Biochemist: Let's start with the target: a YCII-related domain-containing protein from Sphingomonadales, an order of bacteria. The sequence we have may be only one domain of it. Target sequence: MKKLFLAGLLCCSLEYLPASAQNTPPKQTAPSTPSAPVALRHLVVLNKQGPNFALASKHRTEMLAHRQIYLDLTKSGEIIASGLLGSSPRVGFVLFRTDVDEQAIRSRLNDDFAIRNGILELEFLYWDIQMGAVGRPDTDTQ

Biochemist: The binder is a minibinder of 90 residues. Starting design: GLTMEDLEELLADEDATSEDIKAFVRKYRDPDELEIVVDFAEKYKDLVDPADLSRLHELFIELMFEDEEGFEEFADIFEKLFRRIRAASR

Here is the predicted structure of the unmutated complex.
């Protein structure tokens, strides 16, 4: 089973103890049956090597700050899963829940030394689920 | 700690085997020391496959975050790059 690589920065919260989604309490009231979410659409971010990727080795502090952005978003429950795609070079895959503030997310992710300096590059995509489901079980079911 | 000069001395050792090169790298687990390994590869980047150099950087970043699972691959990739550099330097 393959393990984490660069996008492991994005997946470090996957240590066998989920960070509990930061006590997000979206279900403190009895759920009225919500209207179906708009299209089950998820924002997806691909985190790719940039043209200056070789500079990452000289910017450990800034790469840790990059990682922390995604750790925080995972703890908040805005990121529901992340991992690596492909082989070489690997591409970081970041899946957001359906109801995030997309503009705020774009701004927060792009305000990052690694992105501003071309060490990494982001691609934002929409993923509309056709079949199946994704996500970790919410802690409120346990 | 590890220095660039240590790696240049290893490069000059025509008898160093693949296992010698990997054993050399395995002595160094501190990210600051492994950064020197990456710096050496960057110094000779024109002599190596850019895909292998990119992979070395990817693995170093994981090691920078103390995910040591990829360390053997890091050592293997470095040994591959190192042998290429040595062959081109003859």
């Amino acid at each position: 089973m393959k393990k984490l690589f660069l996008a492991g920065l994005l997946c470090c919260s996957l240590e066998y103890l989920p960070a509990s989604a930061q006590n997000t309490p979206p279900k403190q009231t009895a759920p009225s049956t919500p209207s179906a979410p708009v299209a089950l659409r998820h924002l997806v971010v691909l985190n790719k090597q940039g043209p200056n990727f070789a500079l990452a080795s000289k910017h450990r502090t800034e790469m840790l700050a990059h990682r922390q952005i995604y750790l925080d978003l995972t703890k908040s429950g805005e990121i529901i899963a992340s991992g690596l795609l492909g082989s070489s070079p690997r591409v970081g895959f970041v899946l957001f829940r359906t109801d995030v503030d997309e503009q705020a997310i774009r701004s927060r992710l792009n305000d990052d030394f690694a992105i501003r300096n071309g060490i990494l590059e982001l691609e934002f995509l929409y993923w509309d689920i056709q079949m199946g489901a994704v996500g970790r079980p919410d802690t409120d079911t346990q | 700690g590890l220095t660039m000069e240590d790696l240049e001395e290893l490069l000059a050792d025509e008898d160093a085997t693949s296992e010698d090169i990997k054993a050399f790298v395995r002595k160094y687990r501190d990210p600051d020391e492994l950064e020197i390994v990456v710096d050496f590869a960057e110094k000779y980047k024109d002599l190596v496959d850019p895909a292998d150099l990119s992979r070395l950087h990817e693995l170093f970043i994981e090691l920078m975050f103390e995910d040591e699972e990829g360390f053997e691959e890091f050592a293997d990739i470095f040994e591959k790059l190192f042998r290429r550099i040595r062959a081109a330097s003859r």

Biochemist: What does the site look like?

Structural biologist: It is mostly one helix of the target, from Phe53 to Arg67. That helix offers greasy residues such as Phe53, Met63 and Leu64, along with the positive charges of Lys58, Arg60 and Arg67. Gln49, on a strand, and a loop from Ser87 to Arg90 border it. The starting design has no reliably predicted pose there, so its contacts can't be read. And a caution: every effect on binding we discuss comes from a structure prediction model, as do the structures themselves, and none was measured in a laboratory.

Biochemist: The starting design is our first parent. The first step changes helix 4 of the binder. Does the histidine 57 to phenylalanine mutation enhance binding to the target?

Structural biologist: No, it is predicted to reduce binding, by a plain margin, so the parent stays. Neither version settles into a pose we can trust, so contacts can't explain the result. All we can say is that a larger, purely hydrophobic ring in place of histidine doesn't help here.

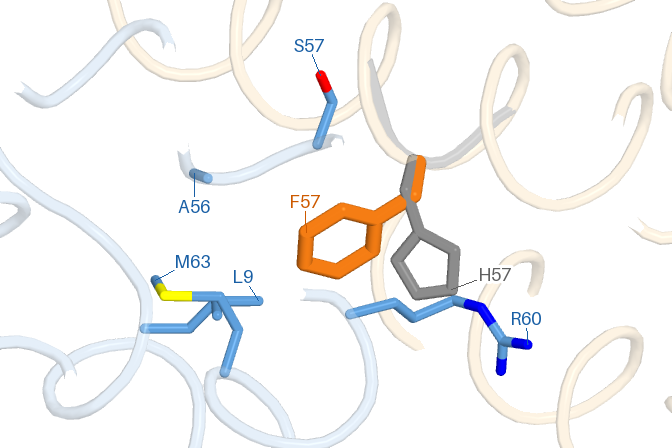
Histidine 57 to phenylalanine, with the old side chain gray, the new one orange and the target's Leu9, Ala56, Ser57, Arg60 and Met63 blue; the old binder is laid onto the new pose. Here and below, any dashes link polar atoms that lie close in one sampled model; some don't hold up in repeat predictions, and the text doesn't count them.

Biochemist: The next step makes two mutations together, also on helix 4: serine 54 to asparagine and glutamate 58 to serine. Affinity-enhancing, affinity-reducing or neutral?

Structural biologist: Affinity-enhancing, by prediction, and by a large margin. This double mutant becomes the parent. The pose is now clear enough to read, and both new side chains hydrogen-bond to the target's Gln49. Asparagine and serine are polar and uncharged, which plausibly suits a polar, uncharged partner. The two arrive together, so neither can claim the gain alone.

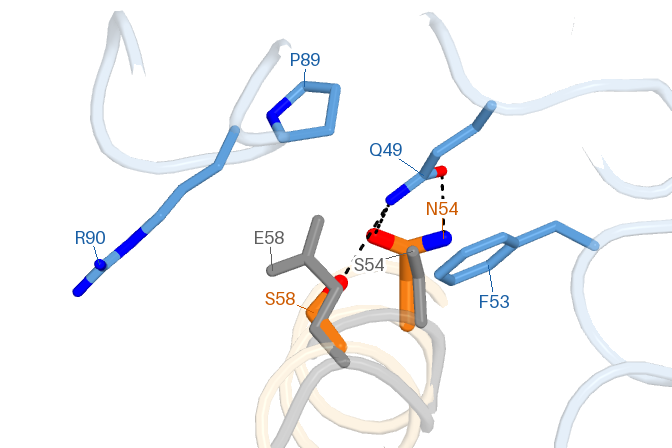
Serine 54 to asparagine and glutamate 58 to serine, shown with the target's Gln49, Phe53, Pro89 and Arg90.

Biochemist: Another pair, further along helix 4: phenylalanine 60 to serine with methionine 64 to alanine. What is your verdict: tighter, looser or same binding?

Structural biologist: Looser, the model predicts, and by a lot. The parent is kept. In it, the binder's Phe60 rests on the target's Ser57, while Met64 lies against the target's Arg60 and Met63. With both side chains cut down, the pose is no longer reliable. Lost hydrophobic bulk is the likely reason, but this step can't say which position matters more.

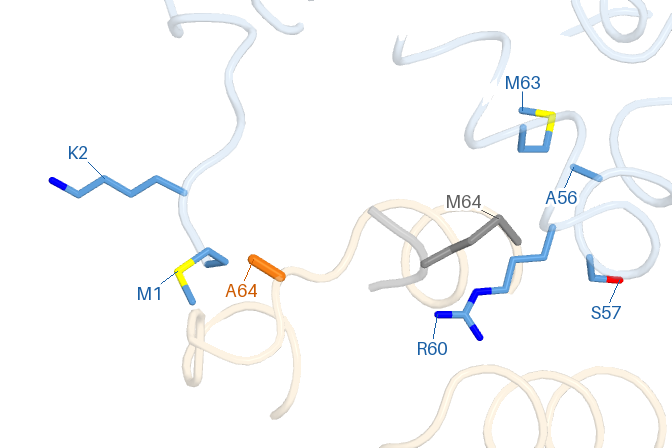
Phenylalanine 60 to serine and methionine 64 to alanine near the target's Met1, Lys2, Ala56, Ser57, Arg60 and Met63, with the variant laid onto the earlier design's pose.

Biochemist: Then take position 64 by itself. Does methionine 64 to glutamine enhance binding?

Structural biologist: No, it is expected to reduce binding, again by a large margin, and the parent stands. The contacts with the target's Arg60 and Met63 can no longer be placed with confidence. Glutamine is about as long as methionine but polar, so the inference is that this spot wants a greasy side chain. It also shows that position 64 matters in its own right, while Phe60 remains an open question.

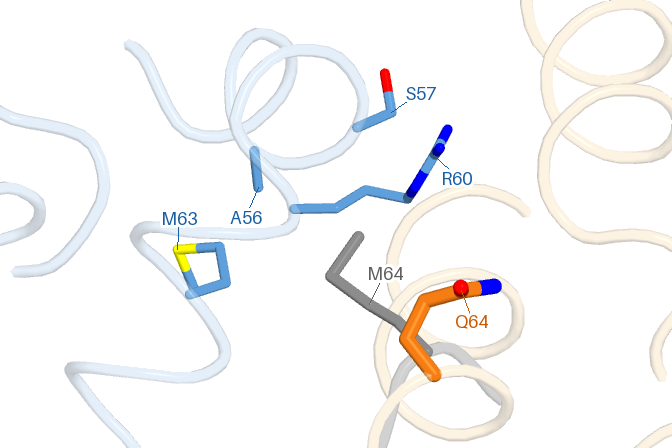
Methionine 64 to glutamine beside the target's Ala56, Ser57, Arg60 and Met63.

Biochemist: Now helix 3 of the binder. How do you classify glutamate 35 to proline?

Structural biologist: Affinity-reducing, according to the model, and strongly so. The parent is unchanged. Its Glu35 forms a salt bridge with the target's Lys58, and with proline the whole pose becomes unreliable. Proline removes the negative charge, but it also fits poorly inside a helix, so helix 3 itself may be disturbed.

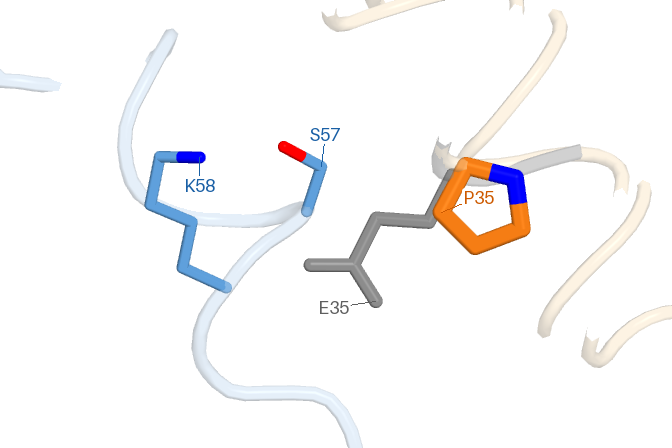
Glutamate 35 to proline, with the target's Ser57 and Lys58.

Biochemist: What about the loop after helix 4? Glutamate 68 to alanine: tighter, looser or same?

Structural biologist: Same, or close to it, in the predictions, so the parent carries on. Neither the glutamate nor the alanine holds a lasting contact with the target. Trimming a side chain that isn't engaged would be expected to cost little.

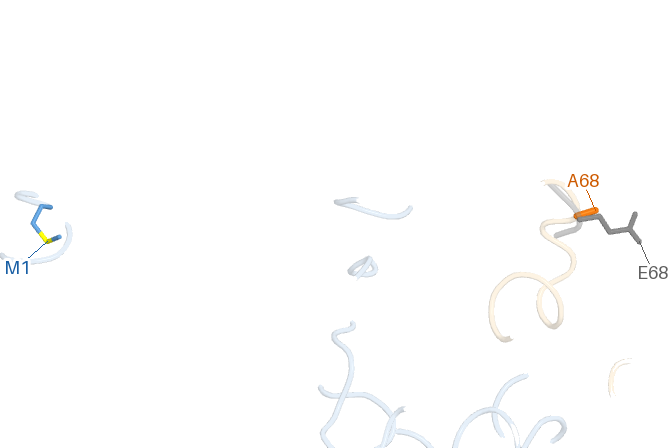
Glutamate 68 to alanine near the target's Met1.

Biochemist: Back to helix 4. Does isoleucine 61 to alanine enhance binding?

Structural biologist: No, it is predicted to reduce binding, plainly though not drastically. The parent is kept. Its Ile61 sits against both Phe53 and Ala56 of the target, whereas alanine reaches only Phe53, and the pose shifts. The binder's Arg55 also moves away from the target's Arg90, which should ease a clash of like charges, yet that doesn't make up the difference. Lost hydrophobic surface is the simplest reading.

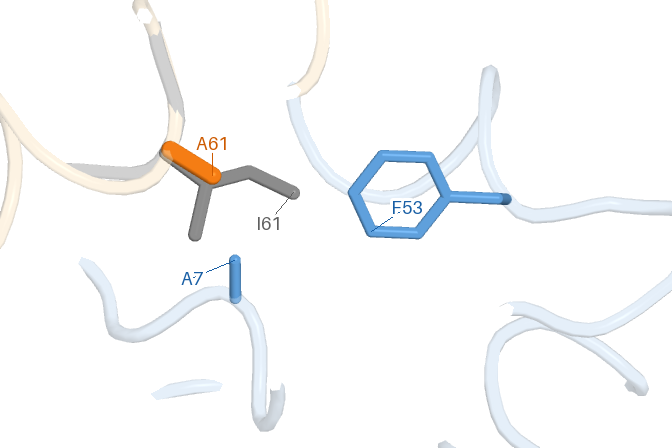
Isoleucine 61 to alanine with the target's Ala7 and Phe53, the old binder laid onto the new pose.

Biochemist: Position 54 again, near the start of helix 4. Where does asparagine 54 to threonine fall: enhancing, reducing or neutral?

Structural biologist: Affinity-reducing, the model suggests, and by a large margin, so asparagine stays in the parent. Its hydrogen bond to the target's Gln49 disappears, and threonine merely grazes Gln49 and Phe53. Threonine is polar too, but it lacks asparagine's amide group, which may be what counts.

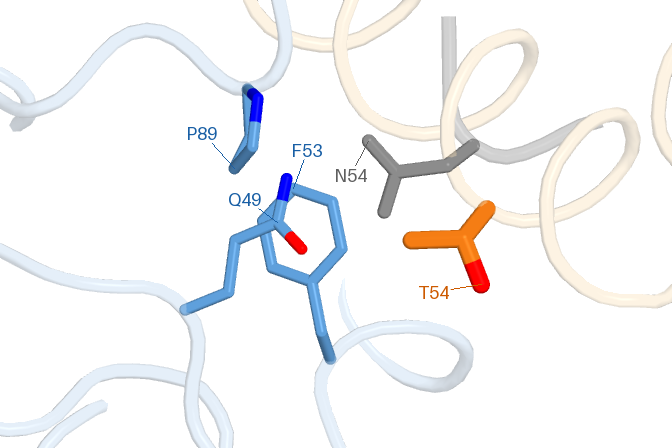
Asparagine 54 to threonine beside the target's Gln49, Phe53 and Pro89.

Biochemist: The loop once more: glutamate 66 to aspartate. Tighter, looser or same binding?

Structural biologist: Same, as far as the model can tell, and the parent remains. Glu66 has no lasting contact in the parent. Aspartate just brushes the target's Phe5, and the pose shifts somewhat. The negative charge is kept, which fits the small effect.

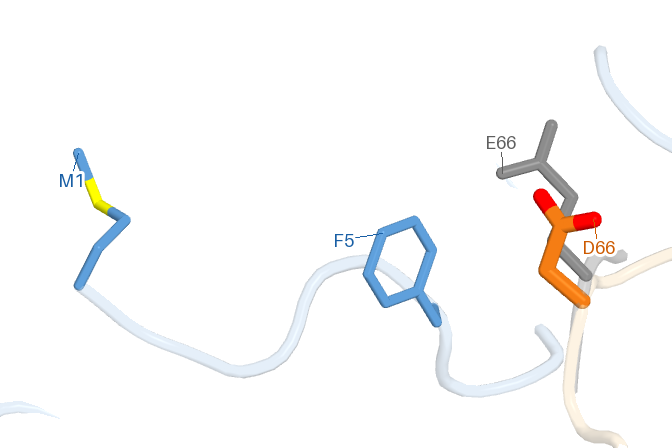
Glutamate 66 to aspartate near the target's Met1 and Phe5.

Biochemist: Does asparagine 54 to aspartate enhance binding?

Structural biologist: No, it is predicted to reduce binding, and by a lot. The parent keeps its asparagine. Aspartate loses the bond to the target's Gln49, finds no steady partner, and the binder adopts a different pose. The two side chains are nearly the same size, so the swap of a neutral amide for a negative charge is the likely culprit.

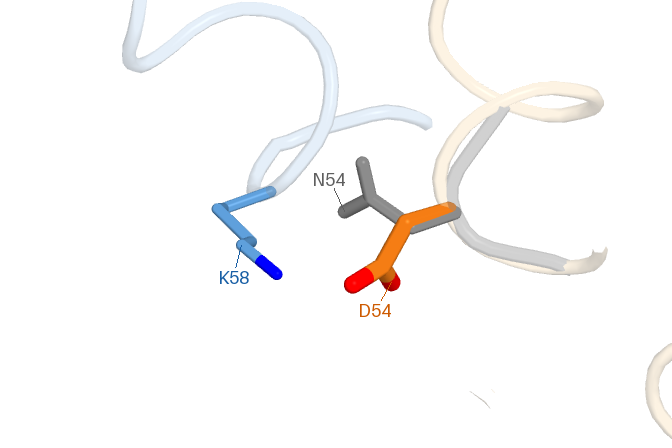
Asparagine 54 to aspartate with the target's Lys58, the old binder laid onto the new pose.

Biochemist: Position 57 returns, now in the improved parent. How do you classify histidine 57 to tyrosine?

Structural biologist: Affinity-reducing, on the model's evidence, and strongly. The parent stays. This time we can see what His57 does: it nestles against the target's Phe53 and Ala54. With tyrosine, the pose can't be trusted. Tyrosine is aromatic too but bulkier, so space may be short here, which would also fit the earlier phenylalanine result.

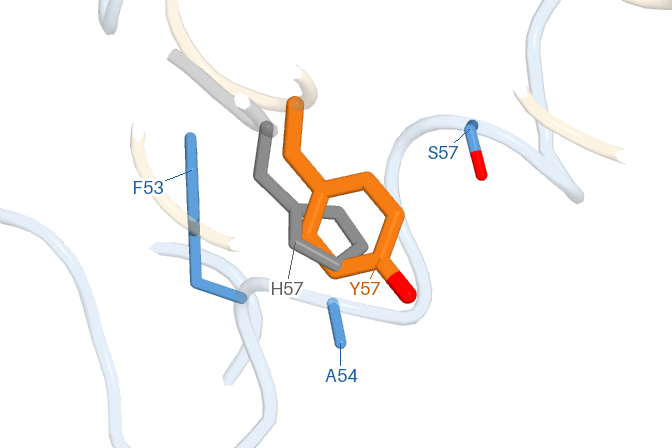
Histidine 57 to tyrosine beside the target's Phe53, Ala54 and Ser57.

Biochemist: At the end of helix 4, phenylalanine 65 to histidine. What is your verdict?

Structural biologist: Looser, by prediction, and by a large margin, so the parent is unchanged. Its Phe65 covers the target's Met63, Leu64 and Arg67, while histidine keeps only Arg67. The pose shifts, and the binder's Pro31, Ile61 and Met64 lose their contacts with the target's Arg60, Phe53 and Met63 respectively. Glu35 gains a salt bridge with the target's Arg60, but that doesn't compensate. Histidine is more polar, a poorer match for methionine and leucine.

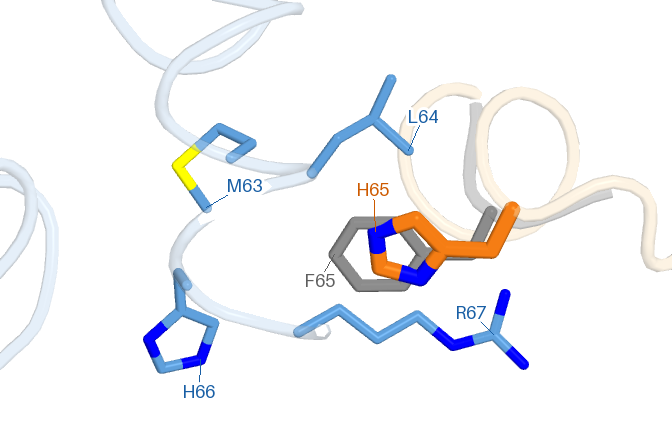
Phenylalanine 65 to histidine with the target's Met63, Leu64, His66 and Arg67.

Biochemist: Does asparagine 54 to tryptophan enhance binding?

Structural biologist: No, the model expects much weaker binding, and the parent holds. The hydrogen bond to the target's Gln49 is gone along with any dependable pose. Tryptophan is far larger than asparagine and has no amide side chain to offer Gln49.

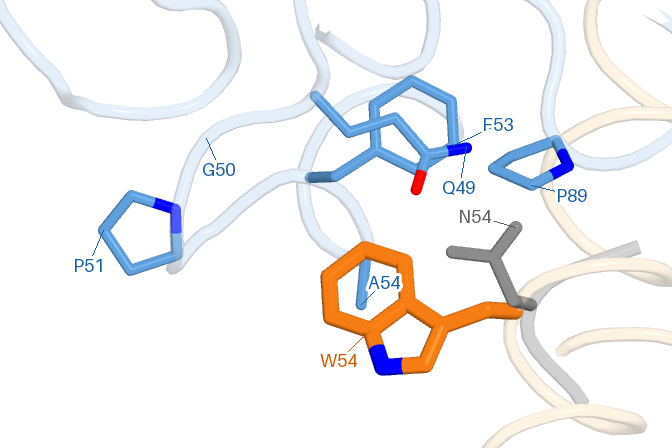
Asparagine 54 to tryptophan near the target's Gln49, Gly50, Pro51, Phe53, Ala54 and Pro89.

Biochemist: In the loop, glutamate 66 to methionine: enhancing, reducing or neutral?

Structural biologist: Affinity-reducing, in the prediction, by a plain margin. The parent stays. Neither residue makes a lasting contact of its own. Elsewhere, the binder's Glu35 and Phe60 both gain contacts with the target's Arg60, and Glu62 gains one with Leu84, while Ile61 loses Phe53. That tally doesn't explain a loss, though giving up a negative charge near a positively charged site may contribute.

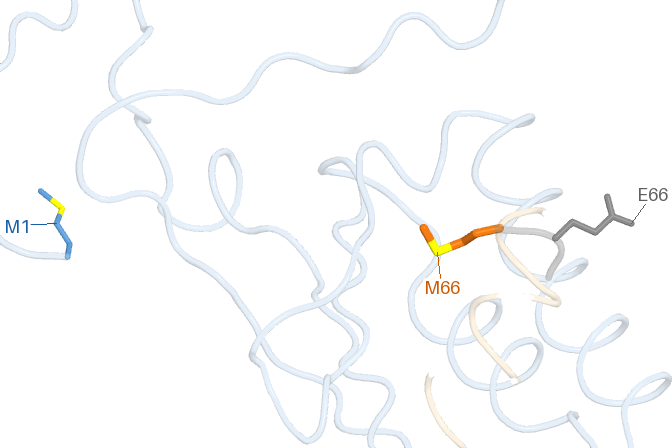
Glutamate 66 to methionine near the target's Met1.

Biochemist: Helix 3 again, with a gentler change: glutamate 35 to aspartate. Tighter, looser or same?

Structural biologist: Same, or nearly so, by the model's estimate, and the parent carries on. Aspartate is shorter, and the salt bridge with the target's Lys58 gives way to a glancing touch on Ser57. That contact therefore seems to be worth little by itself, which makes a disturbed helix the better explanation for the proline result.

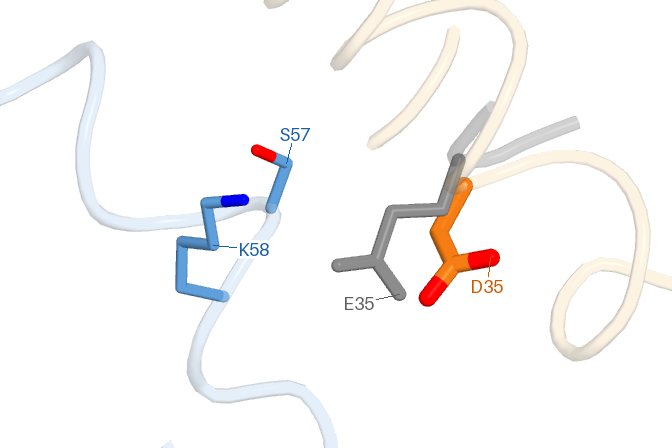
Glutamate 35 to aspartate with the target's Ser57 and Lys58.

Biochemist: Does glutamate 68 to tryptophan, in the loop, enhance binding?

Structural biologist: Yes, it is predicted to enhance binding, by a plain margin, and it becomes the parent. Tryptophan itself holds no steady contact with the target. The gains appear elsewhere: the binder's Glu35 lies along the target's Lys58, and Met64 reaches Ala56 and adds a backbone hydrogen bond to Arg60. The effect looks indirect, and the contacts don't show how the loop brings it about.

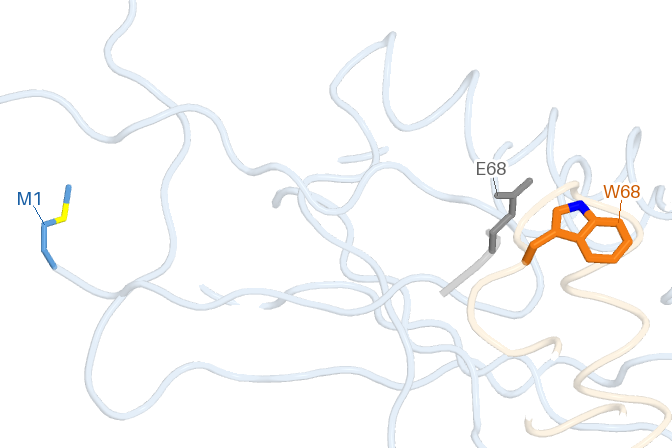
Glutamate 68 to tryptophan near the target's Met1.

Biochemist: On helix 4, in this new parent, how do you classify glutamate 62 to aspartate?

Structural biologist: Affinity-enhancing, the model predicts, again by a plain margin. It becomes the parent. The salt bridge with the target's Arg90 survives, since the negative charge does. Around it, the binder's Arg55 side chain gains a hydrogen bond to the backbone of Ser87, and Ser58 gains one from its own backbone to Arg90. Glu35 loses its contact with Lys58. Perhaps the shorter acid lets the helix sit better against the loop.

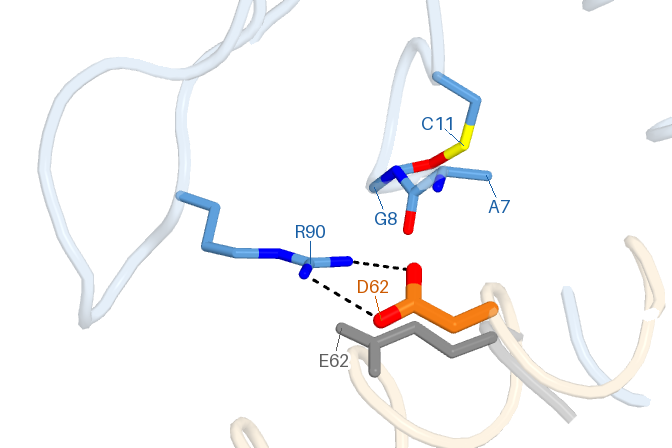
Glutamate 62 to aspartate with the target's Ala7, Gly8, Cys11 and Arg90.

Biochemist: And proline 31 to isoleucine, on helix 3? Tighter, looser or same binding?

Structural biologist: Same, within what the model can distinguish, so the parent keeps proline. Both residues rest on the target's Arg60, and both are hydrophobic, which fits a neutral result. Still, Arg55 loses its bond to Ser87, and Met64 loses Ser57 and its backbone bond to Arg60. Why those losses cost so little isn't clear.

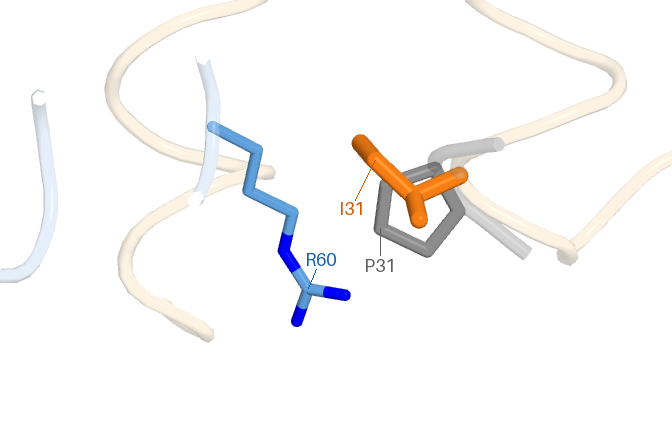
Proline 31 to isoleucine beside the target's Arg60.

Biochemist: Does asparagine 54 to phenylalanine enhance binding?

Structural biologist: No, it is predicted to reduce binding, by a large margin, and the parent is retained. The bond to the target's Gln49 goes, and so does a trustworthy pose. Phenylalanine's side chain can't replace that hydrogen bond, and it is bulkier too.

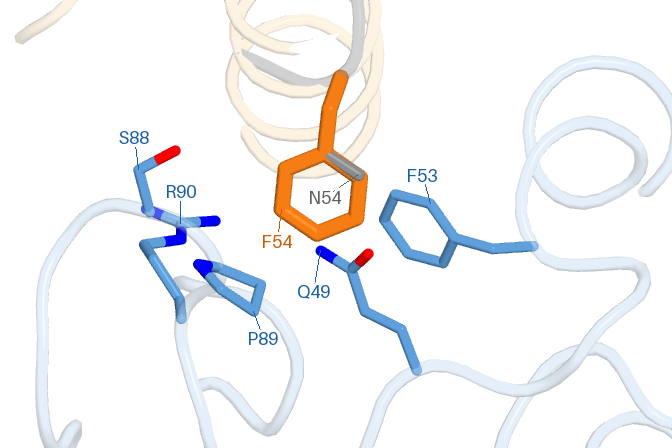
Asparagine 54 to phenylalanine with the target's Gln49, Phe53, Ser88, Pro89 and Arg90, the variant laid onto the earlier design's pose.

Biochemist: So which design is the overall best?

Structural biologist: The current parent, with four mutations from the start: serine 54 to asparagine, glutamate 58 to serine, glutamate 62 to aspartate and glutamate 68 to tryptophan. It is predicted to bind far better than the starting design, and its modelled interface is confident. Final design: GLTMEDLEELLADEDATSEDIKAFVRKYRDPDELEIVVDFAEKYKDLVDPADLNRLHSLFIDLMFEDWEGFEEFADIFEKLFRRIRAASR

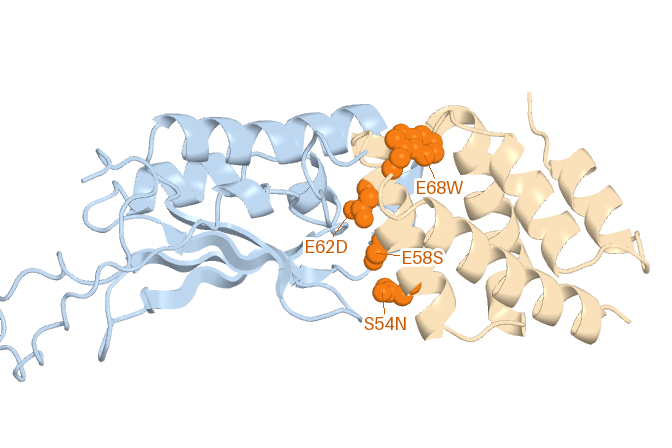
The whole final complex, with the target pale blue, the binder pale orange and the side chains that differ from the start as orange spheres.

Biochemist: What does this target want from a binder?

Structural biologist: The predictions favor a helix 4 that carries most of the interface. At its start, position 54 wants asparagine for the target's Gln49; threonine, aspartate, tryptophan and phenylalanine all fare far worse. Serine at 58 goes well with it, though its own share of the gain was never isolated.

Along the greasy part of the target's helix, keep hydrophobic side chains: isoleucine at 61, methionine at 64 and phenylalanine at 65. Shrinking the first, or making either of the others more polar, is predicted to hurt. Phe60 probably belongs with them, but it was only changed alongside Met64. Position 57 favors histidine over larger aromatics.

Biochemist: And the charges?

Structural biologist: Place an acid at 62 to face the target's Arg90, with aspartate preferred to glutamate. At 35, either acid serves near Lys58, but avoid proline. Position 31 accepts proline or isoleucine against Arg60. In the loop, keep an acid at 66, since methionine is predicted to be worse. Tryptophan at 68 is favored, but with no direct contact to explain it, that is the lesson to hold most loosely.